Interviewer: The starting design is a nanobody against a PPC domain-containing protein from Methanomicrobia.

Target: MSSVFSLSPGRHLLWSPDHGSEIVASIIDLAERLEVRCGTVAAIGALTEATLGFYDQEAHEYRTIEIERPMEIAGLLGNISIRDGRPFLHAHATLADSKGDVMGGHLTRGMVFAAEVHLQELLGTPPVRVHDPNTDLFLWRSGD

Starting nanobody: EVQLVESGGGLVQAGGSLRLSCVASGIGASTDNMAWYRQPPGNERDWVATIFGDKIRYADSVKGRFTVSRDNAKNTLYLQMNSLEPEDTATYYCWDFDNQIWGQGTLVTVSS

Numbering runs sequentially along each chain, without an antibody scheme. How does the binder sit?

Designer: All structures and binding effects here are computed, not measured. Binder W95, Q100 and W102 cover a helical patch formed by target V24, A25 and I28, with Q100 also reaching the strand residues F88 and L89. In CDR2, F52 lies across target T51, E66 and T108, while K55 and R57 pair with target E68 and E49. Framework R45 pairs with target D29.

Interviewer: Take F97W with Q100R in CDR3. F97 touches target E22 and R109, and Q100 hydrogen-bonds to the L89 backbone. True or false: this mutant is predicted to bind less well than the start.

Designer: True, far less well. No reliable pose emerges. A long, charged arginine may suit that largely hydrophobic site poorly, but the bulkier tryptophan could also contribute.

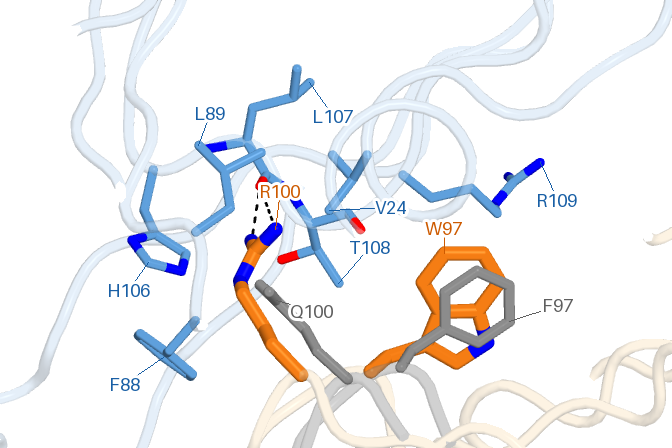
Q100R and F97W near target V24, F88, L89 and R109, with old side chains gray, new ones orange and target residues blue. Each close-up shows one of several predicted models, with close polar atoms joined by dashes; the text counts only contacts that most of the models share.

Interviewer: Summarise the predicted effect of F52W, F97Y and I101R. The two phenylalanines sit as described, and I101 rests against target R86.

Designer: Binding is essentially unaltered. W52 adds a hydrogen bond to target E66 and reaches R109, while Y97 keeps the old contacts. R101 pairs with target D84 but puts positive charge beside R86, and binder V2 loses its bond to R86. Gains and costs may cancel.

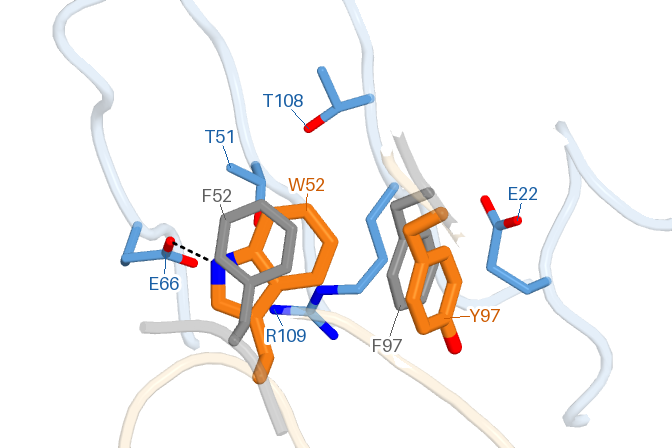
F52W and F97Y with target E22, T51, E66, T108 and R109.

Interviewer: Explain what G28F with F52W does. In CDR1, G28 has no steady contact, while F52 covers target T51, E66 and T108.

Designer: It enhances predicted binding, and this mutant becomes the current lead. F28 reaches target H131 and F138, rings that suit an aromatic partner. W52 again bonds to E66 and touches R109. Since the previous mutant had W52 without a net gain, F28 is the likelier contributor, though it isn't isolated.

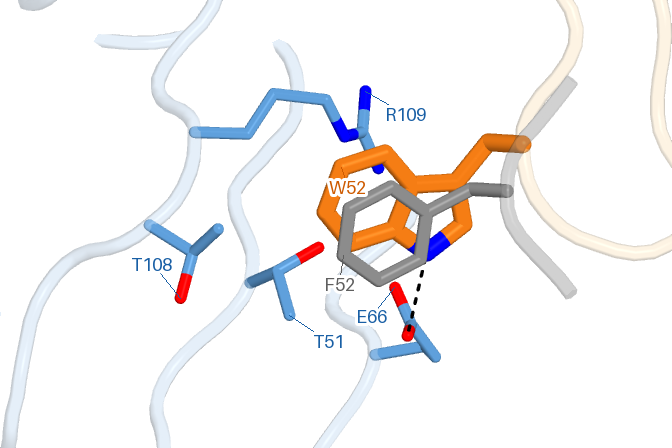
F52W beside target T51, E66, T108 and R109.

Interviewer: Now F28V and N99L. F28 meets target H131 and F138, and N99 hydrogen-bonds to target R83. Claim: this mutant and the current lead bind about equally.

Designer: False, it is predicted to bind worse. V28 loses the aromatic patch, and L99 only grazes target R83 and F88. Valine is probably too short, and leucine's side chain cannot hydrogen-bond.

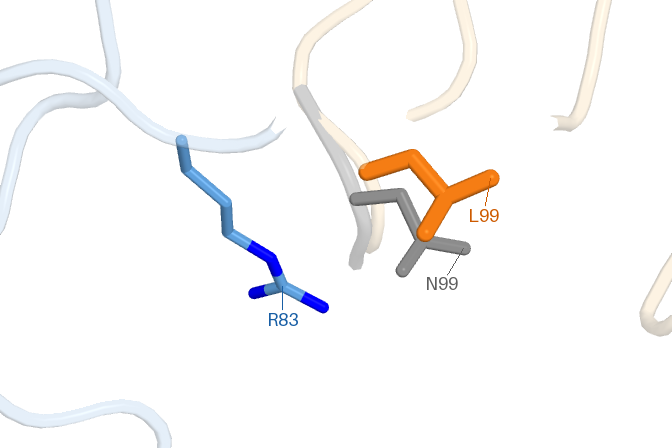
N99L beside target R83.

Interviewer: R57E reverses the charge of a residue salt-bridged to target E49. True or false: predicted binding falls.

Designer: False, it holds about level, and the current lead stays. E57 sits near E49, like charge against like, so the contacts don't explain the tolerance. That bridge apparently contributes little.

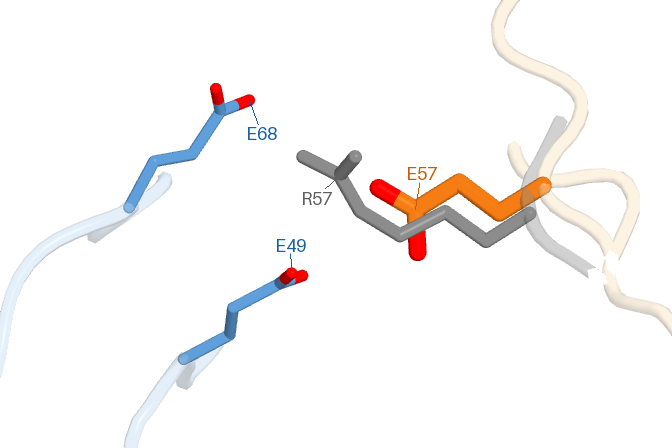
R57E with target E49 and E68.

Interviewer: Summarise the consequence of F28G and W52S, which replace the ring on target H131 and F138 and the ring spanning T51, E66, T108 and R109.

Designer: Reduced binding, in the prediction. G28 has no steady contact and S52 keeps just a hydrogen bond to E66. Binder R57 gains a bridge to target E68, which seemingly cannot offset so much lost surface.

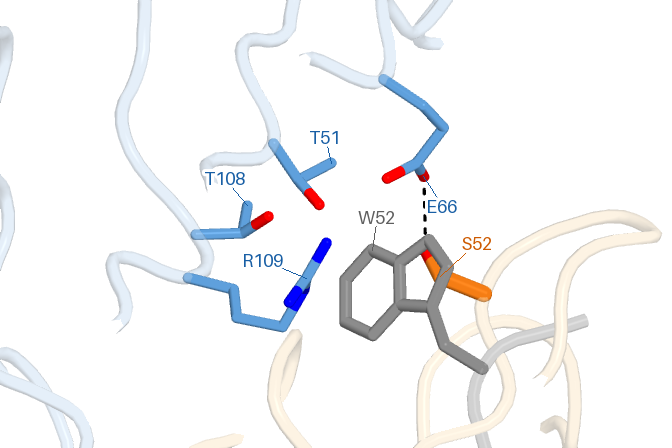
W52S with target T51, E66, T108 and R109.

Interviewer: Explain what R57K, F97V and N99D do. The original residues contact target E49, E22 with R109, and R83, respectively.

Designer: They leave predicted binding about unchanged, so none is carried forward. K57 keeps the E49 bridge, D99 forms one with R83, and V97 shifts to target T108. Charges remain complementary, which may offset the missing ring.

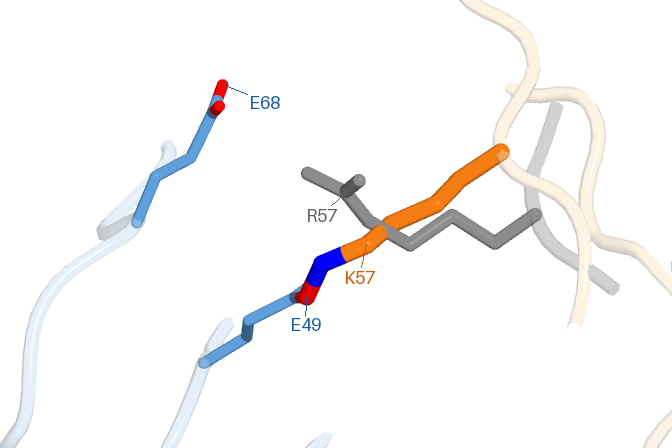
R57K near target E49 and E68.

Interviewer: Next come F28S and W52F, at the contact with target H131 and F138 and the hydrogen bond to E66. Claim: binding stays about equal.

Designer: False, the mutant is expected to bind worse. S28 merely brushes target R83 and F138, while F52 loses the bond and the R109 contact. This resembles the starting design, consistent with the gain having come from these positions.

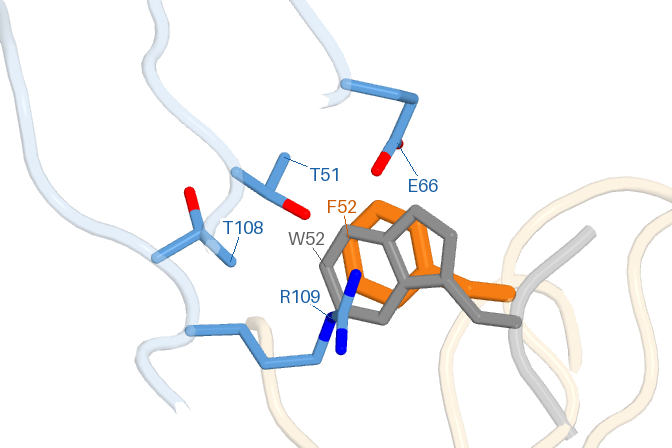
W52F against target T51, E66, T108 and R109.

Interviewer: Consider N99D with Q100V. N99 bonds to target R83, and Q100 nestles against V24, F88 and L89. True or false: predicted binding weakens.

Designer: True, drastically, and the model cannot place the binder with confidence. D99 was tolerated in another combination, so suspicion falls on valine, which lacks glutamine's reach and its amide for bonding to the L89 backbone.

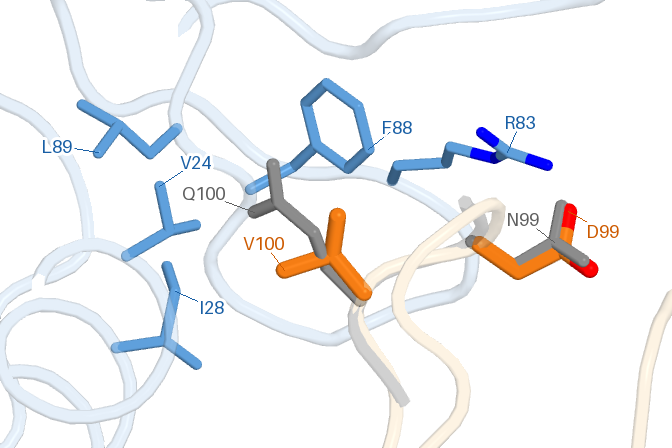
Q100V and N99D laid onto the earlier design's pose, with target V24, I28, R83, F88 and L89.

Interviewer: Summarise F97L with Q100I. F97 lies against target E22 and R109, and Q100 fills that same site by L89.

Designer: Greatly reduced predicted binding, again without a dependable pose. Even valine was accommodated at 97 in one combination, so I100 is the likelier cause. Hydrophobicity alone doesn't seem to satisfy this site.

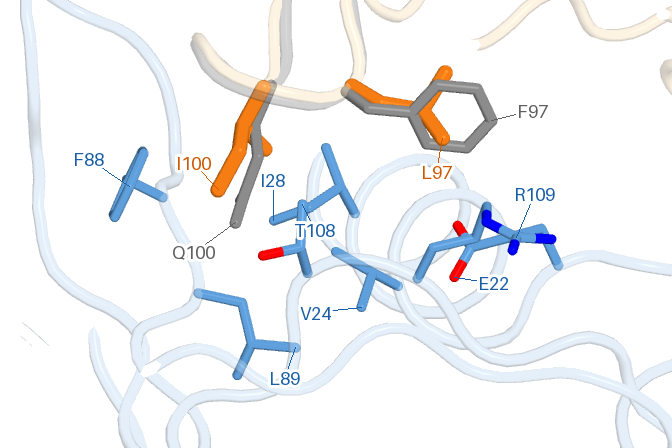
F97L and Q100I laid onto the earlier design's pose, with target E22, V24, F88, L89 and R109.

Interviewer: Explain what W52L does alone. The tryptophan covers target T51, E66, T108 and R109 and hydrogen-bonds to E66.

Designer: It improves predicted binding and becomes the current lead. L52 touches only R109, but binder F97 gains target T108 and binder W102 bonds to target D29. The smaller side chain may let the nanobody settle better, despite bringing R57 near the positive R109.

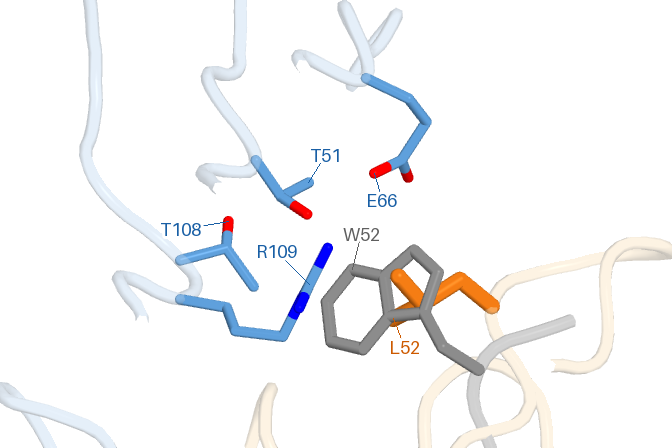
W52L with target T51, E66, T108 and R109.

Interviewer: F28I and L52Y replace the residues touching target H131 and F138, and R109. Claim: this mutant binds about as well as the current lead.

Designer: False, the prediction is far worse. I28 makes no steady contact. Y52 touches T51, E66 and R109, but the binder shifts, losing the W102 bond and bringing its D46 near the like-charged target D18. Losing one ring and adding the other could both matter.

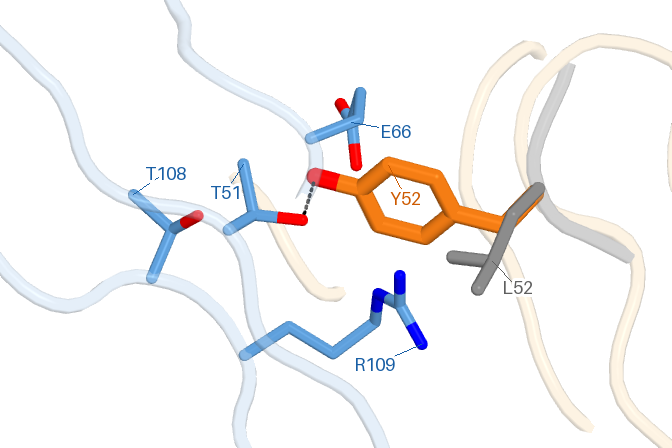
L52Y with target T51, E66, T108 and R109, the old binder laid onto the new pose.

Interviewer: Take I56T, R57K and F97Y. I56 has no steady contact, R57 pairs with target E49, and F97 touches E22, T108 and R109. True or false: predicted binding drops.

Designer: False, it improves, and all three enter the current lead. K57 bridges both E49 and E68, Y97 keeps E22 and R109, and L52 gains target E66. T56 stays off the target. The double bridge may help, but given the tolerance of R57E, no single substitution earns the credit.

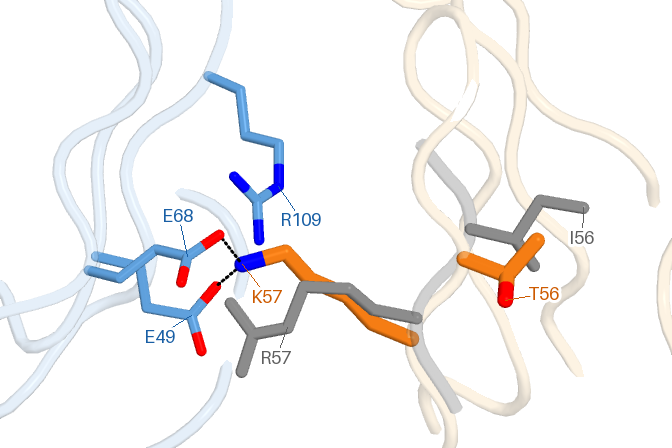
R57K and I56T with target E49, E68 and R109.

Interviewer: Summarise F28V with L52I. F28 still meets target H131 and F138, while L52 lies against E66 and R109.

Designer: Weaker computed binding. V28 retains only F138, and I52 only R109. Both branch close to the backbone, which probably limits their reach.

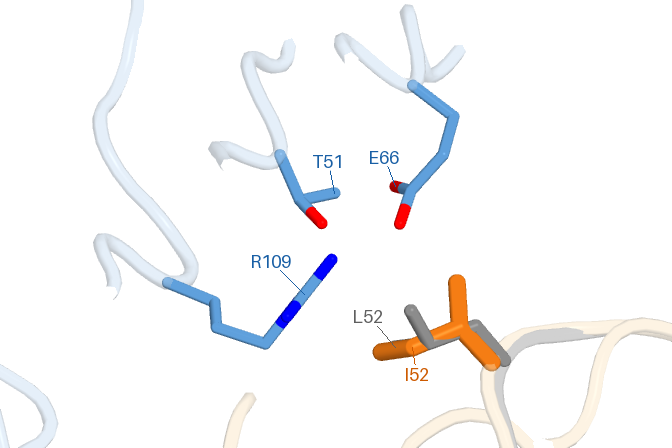
L52I beside target T51, E66 and R109.

Interviewer: Explain what K55R and Q100N do. K55 pairs with target E68, and Q100 touches V24 and F88 while bonding to L89.

Designer: They severely impair predicted binding. R55 preserves its bridge. N100 keeps the backbone bond but no longer packs against V24 or L89, and binder W102 loses its bond to D29. This suggests glutamine's length matters as well as its amide, although R55 isn't ruled out.

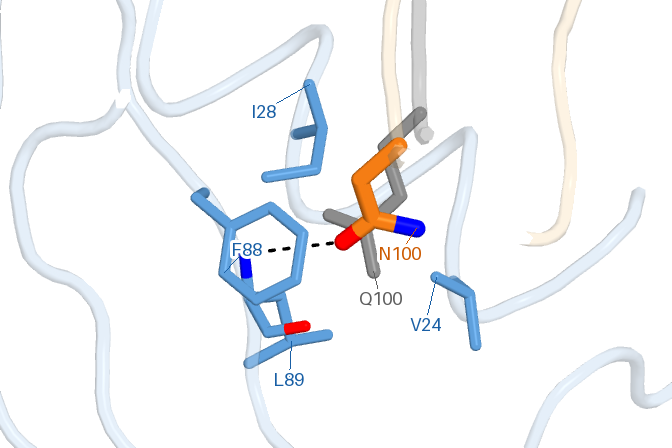
Q100N with target V24, I28, F88 and L89.

Interviewer: L52S alone replaces the leucine against target E66 and R109. Claim: binding is about equal to the current lead's.

Designer: False, it is predicted to be far worse. S52 hydrogen-bonds to E66 but loses leucine's packing. The position seems to need nonpolar bulk against the carbon stretches of those charged side chains.

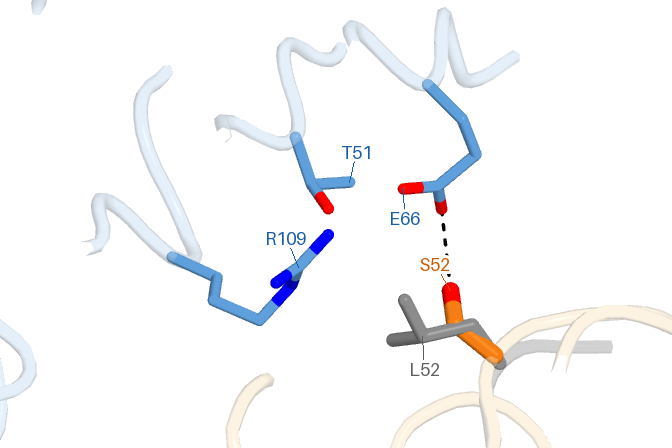
L52S with target T51, E66 and R109.

Interviewer: Consider F28L, Y97H and D98S. F28 contacts target H131 and F138, Y97 contacts E22 and R109, and D98 skims R83, F88 and T108. True or false: predicted binding declines.

Designer: True, sharply. L28 loses H131, H97 loses E22, and S98 only brushes F88. The bond from binder W102 to D29 also disappears. Several smaller side chains probably loosen the fit together.

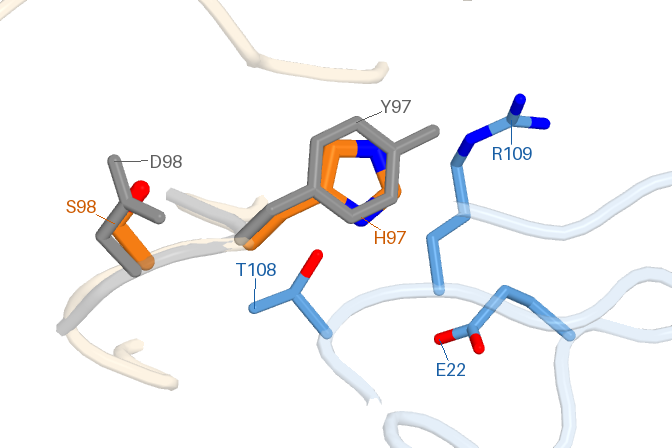
Y97H and D98S near target E22, T108 and R109.

Interviewer: Which design comes out best overall?

Designer: The one carrying G28F, F52L, I56T, R57K and F97Y. It has a confidently modelled interface and is predicted to bind far better than the start.

Final nanobody: EVQLVESGGGLVQAGGSLRLSCVASGIFASTDNMAWYRQPPGNERDWVATILGDKTKYADSVKGRFTVSRDNAKNTLYLQMNSLEPEDTATYYCWDYDNQIWGQGTLVTVSS

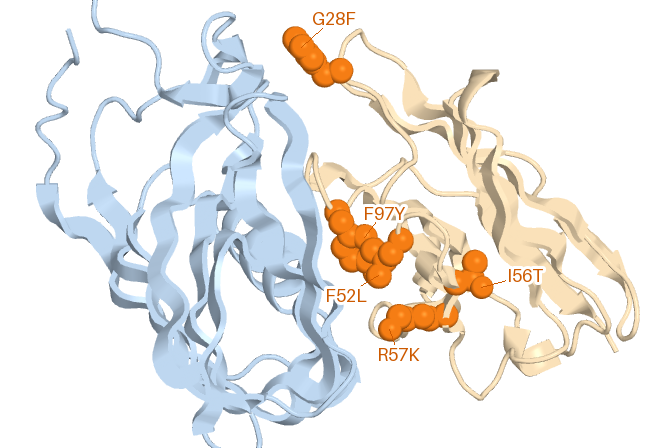
The whole final complex, target pale blue and binder pale orange, with side chains that differ from the start as orange spheres.

Interviewer: What does this target want from a binder?

Designer: The predictions favor glutamine at binder position 100, long enough to pack against target V24, F88 and L89 while bonding to the backbone. They favor phenylalanine at 28, against H131 and F138. Every replacement at either position accompanies a decline, though always alongside other substitutions. At 52, leucine is preferred against E66 and R109, beating both tryptophan and serine in direct comparisons.

Around these, the best design has lysines at 55 and 57 facing the acidic E49 and E68, tyrosine at 97 by E22 and R109, and a polar partner for R83 at 99. Positions 57 and 97 look more forgiving. The predictions argue against shortening or charging 100, removing the ring at 28, and trading the nonpolar contact at 52 for a lone hydrogen bond.